The target is a Tox-PL-2 domain-containing protein from Cyanophyceae.

Target sequence: MKYLTLKQKQYLAEIANSYANLQCVQCAVAIKNYLQLVGIQGKLITINTQADLDYRNCFLYDDSIGGDAISETGYHEGVMVIIDGIEIVFDNHHPQGVAKVEWLANFQFFGKIHLGQELIVIEENF

Starting binder: NLRERRAAVVVALVQLLVRIDAVADDPEARRPLVEQLRRYADEQVGRGYLSERQRSMYLSFVQ

All the structures and binding effects that follow are computed, and none is measured.

## Step 1: L17F and V18W

We begin on the binder's first helix, where Leu17 rests against target Tyr11, and Val18 against target Tyr34, Leu37 and Val38. Relative to the running best, our starting binder, L17F with V18W greatly weakens the predicted association. No reliable bound arrangement emerges, perhaps because the rings crowd these hydrophobic contacts. We keep the starting binder.

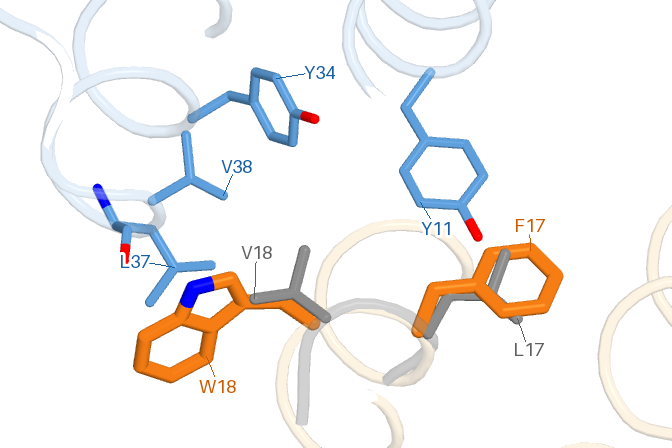
V18W and L17F overlaid on the earlier pose, with old side chains gray, new ones orange, and target Tyr11, Tyr34, Leu37 and Val38 blue. In every panel, a dashed line is a polar contact in that particular model; the discussion ignores those that don't recur across predictions.

## Step 2: V9I and V11E

On the same helix, Val9 has no consistent target contact, while Val11 grazes target Tyr19 and Ala30. V9I with V11E is worth a look, because it severely impairs modelled binding. The binder's placement becomes uncertain. A charge beside nonpolar side chains may be costly, though we can't separate the two mutations. We keep neither.

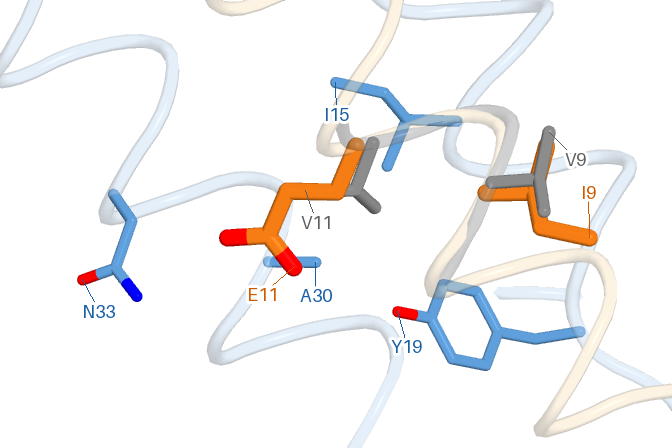
V11E and V9I overlaid on the earlier pose, near target Ile15, Tyr19 and Ala30.

## Step 3: A7E and V18A

Binder Ala7, also on helix 1, sits against target Ser18 and Tyr19, while binder Val18 meets the hydrophobic patch around target Tyr34. Swapped into the running best, A7E and V18A sharply reduce predicted binding. There is no dependable complex to inspect. Glutamate may not fit, and alanine may leave the patch poorly covered, so the loss could come from either.

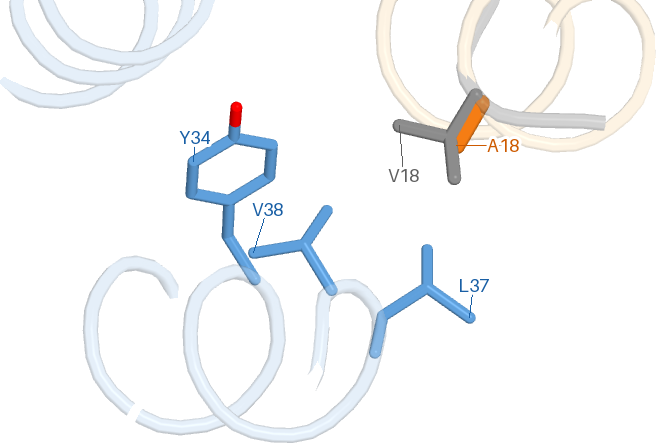
V18A overlaid on the earlier pose, near target Tyr34, Leu37 and Val38.

## Step 4: V18Y and M57N

Still working from the starting binder, we change Val18 at that patch, along with helix 3's Met57, which lies against target Glu14. Under V18Y and M57N, predicted affinity goes far down. The new contacts can't be assigned. Tyrosine may be too bulky, and asparagine may suit the helix poorly.

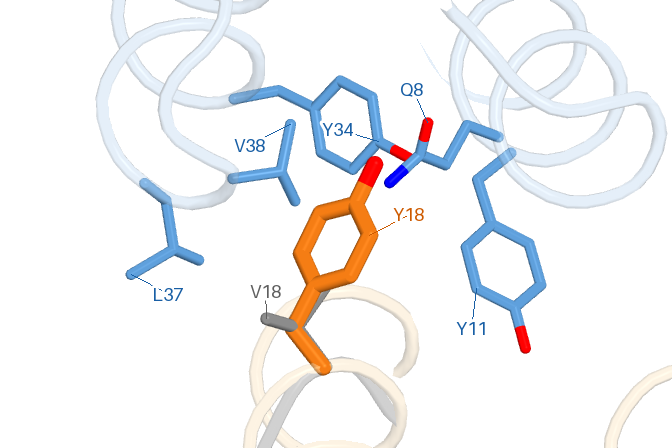
V18Y overlaid on the earlier pose, near target Tyr11, Tyr34, Leu37 and Val38.

## Step 5: A7M and D21S

Binder Ala7 lies against target Ser18 and Tyr19. Farther along helix 1, Asp21 forms a salt bridge with target Lys7. The flag on A7M with D21S is a large predicted affinity loss. With no convincing complex, we can only suspect crowding by methionine or the missing charge pair. We drop both.

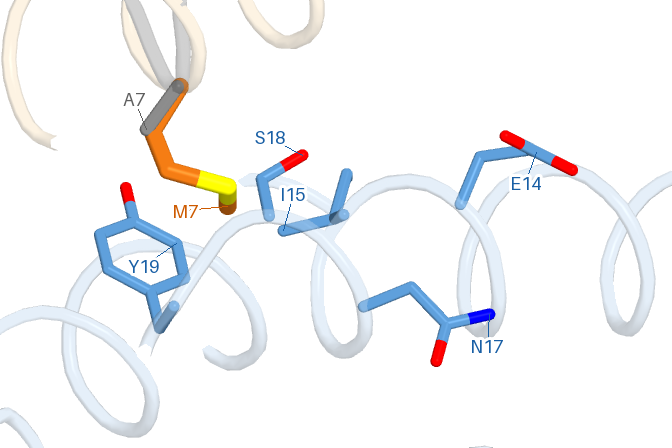
A7M overlaid on the earlier pose, near target Ile15, Ser18 and Tyr19.

## Step 6: E4Y and F61L

Binder Glu4, on helix 1, brushes target Gln23, and Phe61, on helix 3, leans on target Gln10 and Tyr11. Relative to the running best, E4Y with F61L makes the computed association much weaker. The binding geometry is unresolved. Leucine may be a poor substitute for a broad, flat ring, though the new tyrosine could also matter. Neither stays.

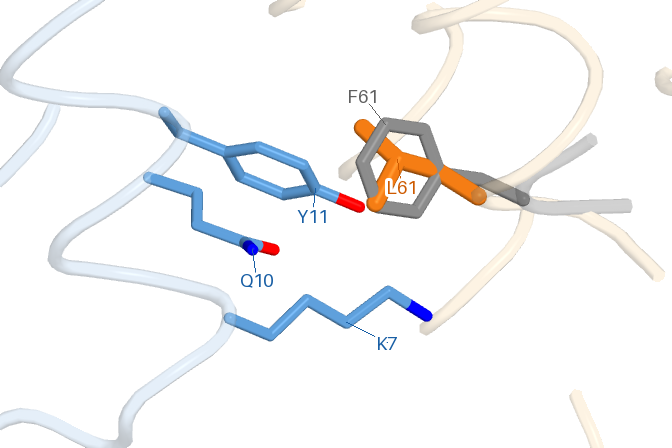
F61L beside target Lys7, Gln10 and Tyr11.

## Step 7: R3Q and Y58F

Binder Arg3, early in helix 1, touches Ala20 in a target loop. On helix 3, binder Tyr58 lies against target Glu14 and hydrogen-bonds to it. R3Q with Y58F deserves a look, because it greatly improves predicted binding.

Gln3 keeps the Ala20 contact and adds a hydrogen bond to the backbone of target Ser18. Phe58 gives up the hydroxyl's hydrogen bond but stays against Glu14. The glutamine amide may anchor this end of helix 1, and the ring alone may suffice at position 58, but either mutation could drive the gain. Both enter the running best.

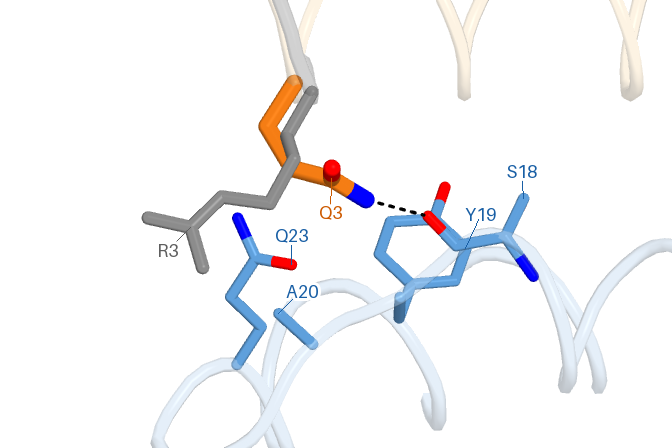
R3Q beside target Ser18, Tyr19, Ala20 and Gln23.

## Step 8: V18Y and F58N

Binder Val18 covers the patch around target Tyr34, and binder Phe58 rests on target Glu14. Swapped into the running best, V18Y and F58N badly impair modelled binding. No clear placement remains. Tyrosine may again crowd the patch, while asparagine removes the ring that both tyrosine and phenylalanine supply at position 58. We discard the pair.

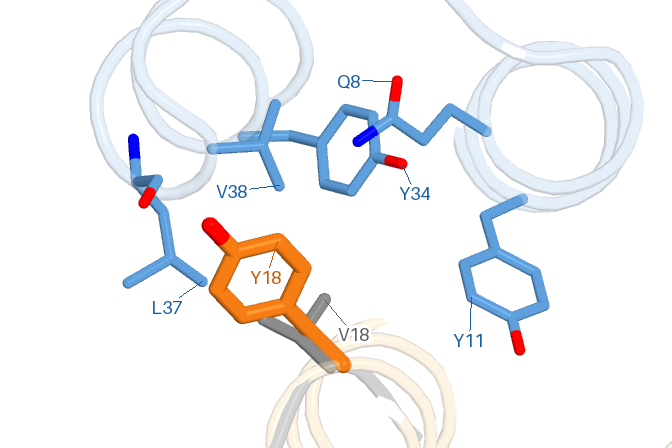
V18Y overlaid on the earlier pose, near target Tyr11, Tyr34, Leu37 and Val38.

## Step 9: Q15M and D21E

On binder helix 1, Gln15 skims target Leu37. Asp21 pairs with target Lys7 and, in the running best, also hydrogen-bonds to target Tyr11. Under Q15M and D21E, expected affinity falls steeply.

Yet Met15 settles against target Tyr34 and Leu37, and Glu21 keeps both polar interactions while pressing against Tyr11. These contacts don't explain the loss. Longer, more flexible side chains may cost more to hold in place. We keep Gln15 and Asp21.

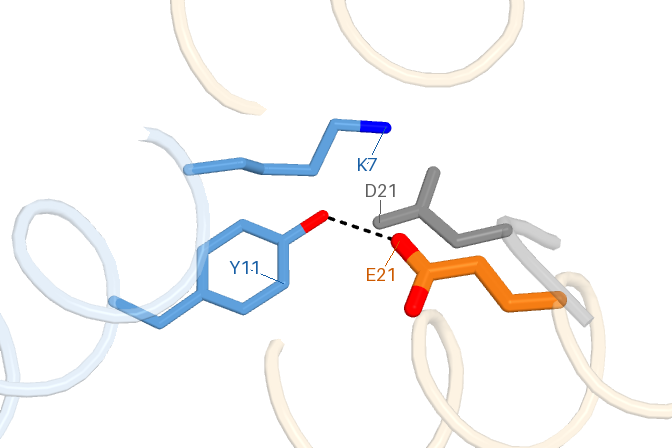
D21E beside target Lys7 and Tyr11.

## Step 10: A7F and V10A

Binder Ala7 meets target Ser18 and Tyr19, and Val10, a helical turn away, meets target Glu14 and Ser18. The flag on A7F with V10A is a major loss of computed affinity. The complex is too uncertain to read, but the pair may overfill one spot and underfill its neighbor. Neither is carried forward.

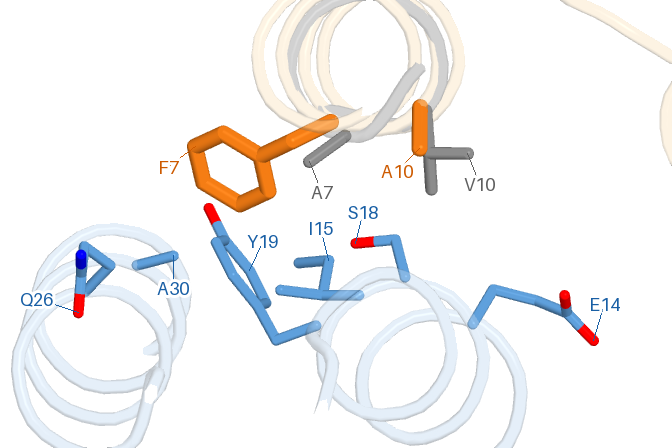
A7F and V10A overlaid on the earlier pose, near target Glu14, Ser18 and Tyr19.

## Step 11: L17F and F61S

Binder Leu17 and Phe61 reach target Tyr11 from different helices, and Phe61 also touches target Gln10. Relative to the running best, L17F with F61S greatly weakens the predicted association. We get no trustworthy arrangement. Adding bulk on one helix and removing it from the other plausibly spoils the fit around Tyr11. Both are set aside.

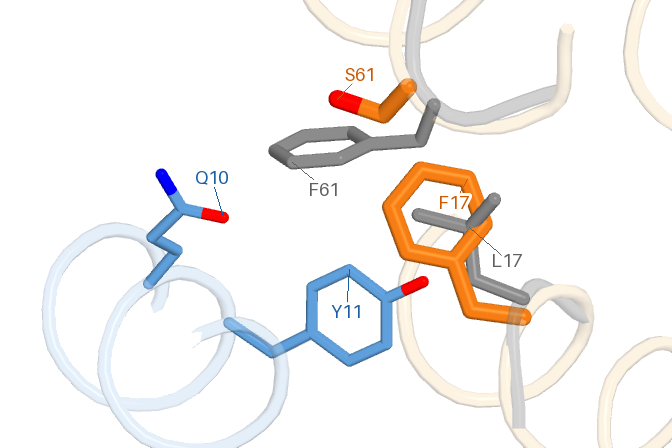
F61S and L17F overlaid on the earlier pose, near target Gln10 and Tyr11.

## Step 12: A7R and V14A

Binder Ala7 adjoins target Ser18 and Tyr19, while Val14, midway along helix 1, nestles among target Tyr11, Ile15 and Tyr34. A7R with V14A merits attention, because modelled binding is far poorer. The new contacts are uncertain. Arginine may need too much room, and alanine probably leaves a hydrophobic gap. The running best stands.

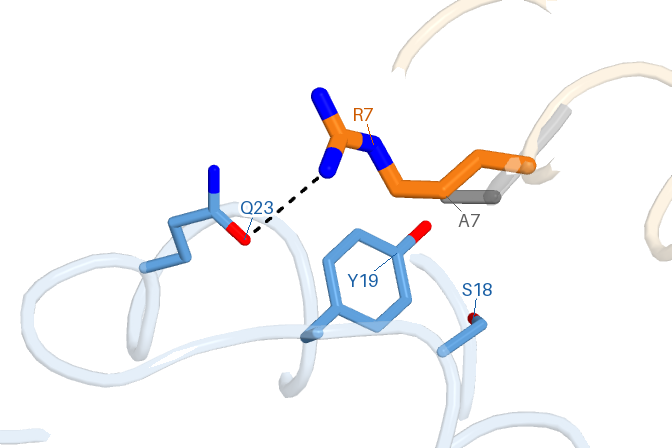
A7R beside target Ser18, Tyr19 and Gln23.

## Step 13: Q3I and V18R

Binder Gln3 hydrogen-bonds to the backbone of target Ser18 and touches target Ala20, while binder Val18 sits on the hydrophobic patch. Swapped into the running best, Q3I and V18R severely impair predicted binding, leaving no well-defined complex. Isoleucine's side chain can't hydrogen-bond, and arginine brings charge to a nonpolar surface, so both may contribute. We keep neither.

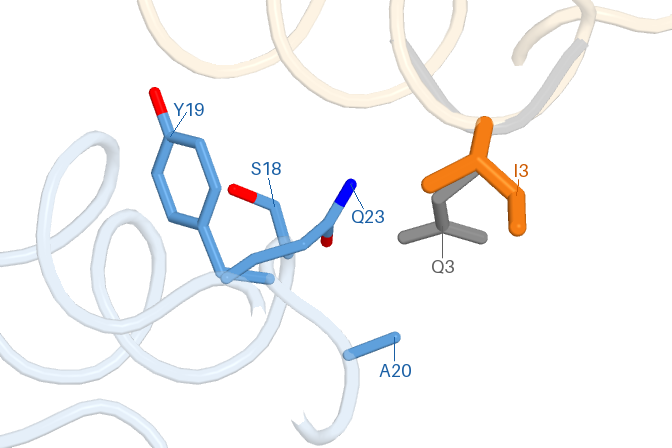
Q3I overlaid on the earlier pose, near target Ser18, Tyr19 and Ala20.

## Step 14: L17V and D21M

Binder Leu17 rests on target Tyr11, and binder Asp21 makes polar links to that tyrosine and to target Lys7. Under L17V and D21M, predicted affinity drops sharply. The binder can't be placed reliably. Valine may fall short of the ring, and methionine can't replace the salt bridge. We leave both behind.

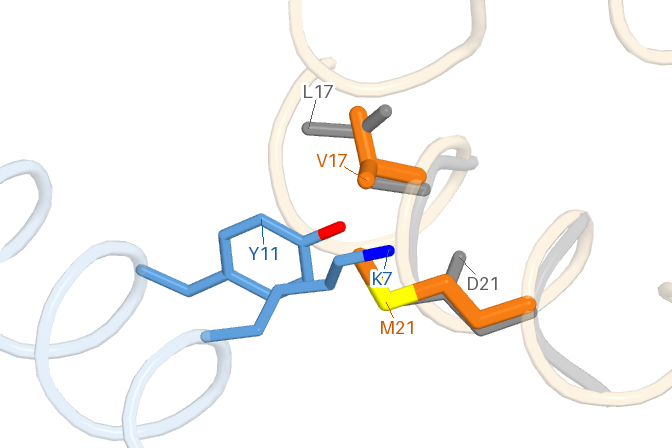
D21M and L17V overlaid on the earlier pose, near target Lys7 and Tyr11.

## Step 15: A41L and M57T

Binder Ala41, on helix 2, has no lasting contact with the target, while binder Met57 lies against target Glu14. The flag on A41L with M57T is a large predicted affinity gain.

Leu41 likewise makes no regular target contact, and Thr57 only grazes Glu14, but binder Phe61 now rests against that glutamate. Threonine may make room for the ring, or leucine may steady the binder's own fold. The contacts don't settle which mutation matters. Both join the running best.

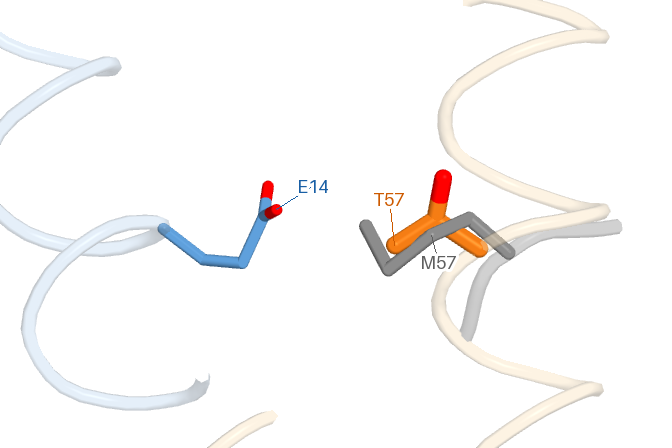
M57T beside target Glu14.

## Step 16: V10A and T57L

Binder Val10 touches target Glu14 and Ser18, and binder Thr57 just reaches Glu14. Relative to the running best, V10A with T57L makes the modelled association far weaker. No dependable placement results. Alanine may sacrifice useful packing, and leucine may restore unhelpful bulk at position 57. We keep Val10 and Thr57.

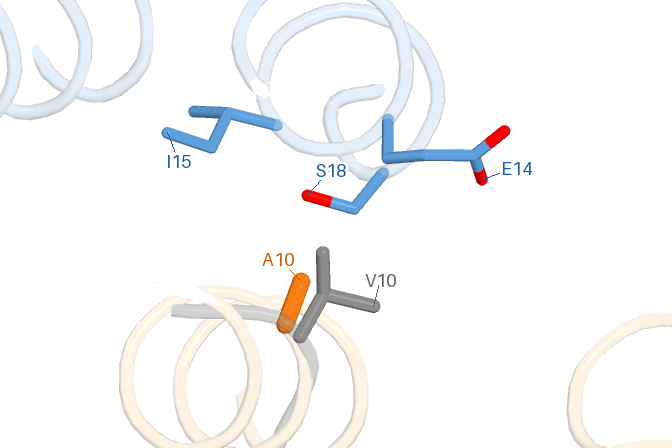
V10A overlaid on the earlier pose, near target Glu14, Ile15 and Ser18.

## What this target wants

The best design comes from step 15. It carries R3Q, A41L, M57T and Y58F, has a confidently modelled interface, and is predicted to bind far better than the start.

Best binder: NLQERRAAVVVALVQLLVRIDAVADDPEARRPLVEQLRRYLDEQVGRGYLSERQRSTFLSFVQ

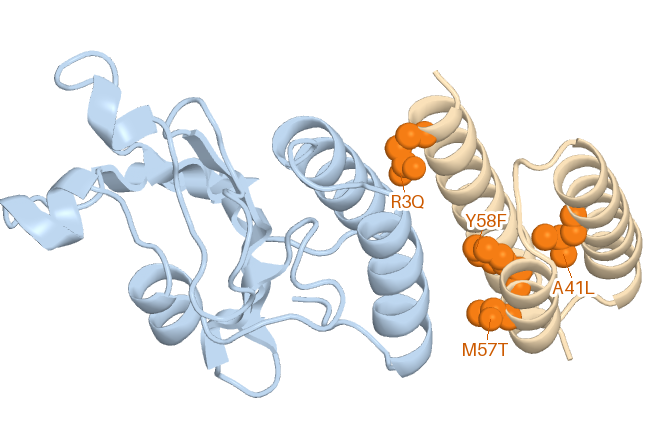
The whole final complex, with the target pale blue, the binder pale orange, and side chains that differ from the start as orange spheres.

Because mutations always come in pairs here, preferences at single positions are inferences. The predictions favor a closely fitted nonpolar face on binder helix 1. Small Ala7 lies against target Ser18 and Tyr19, and Val10 against target Glu14 and Ser18. Binder Val14, Leu17 and Val18 supply medium-sized aliphatic side chains for the surface formed by target Tyr11, Ile15, Tyr34, Leu37 and Val38.

At the ends of that face, they favor polar anchors: binder Gln3 for the backbone of target Ser18, and short, acidic Asp21 for target Lys7 and Tyr11. On binder helix 3, they favor aromatic rings, with Phe58 on target Glu14 and Phe61 across target Gln10, Tyr11 and Glu14, accompanied by the binder's Thr57 and Leu41 pair.

The predictions count against binders with larger residues at position 7, alanine at 10 or 14, charge at 11 or 18, a change of size at 17 or 18, a replacement for Asp21, or no ring at 58 or 61. And as step 9 shows, extra contact alone need not improve predicted binding.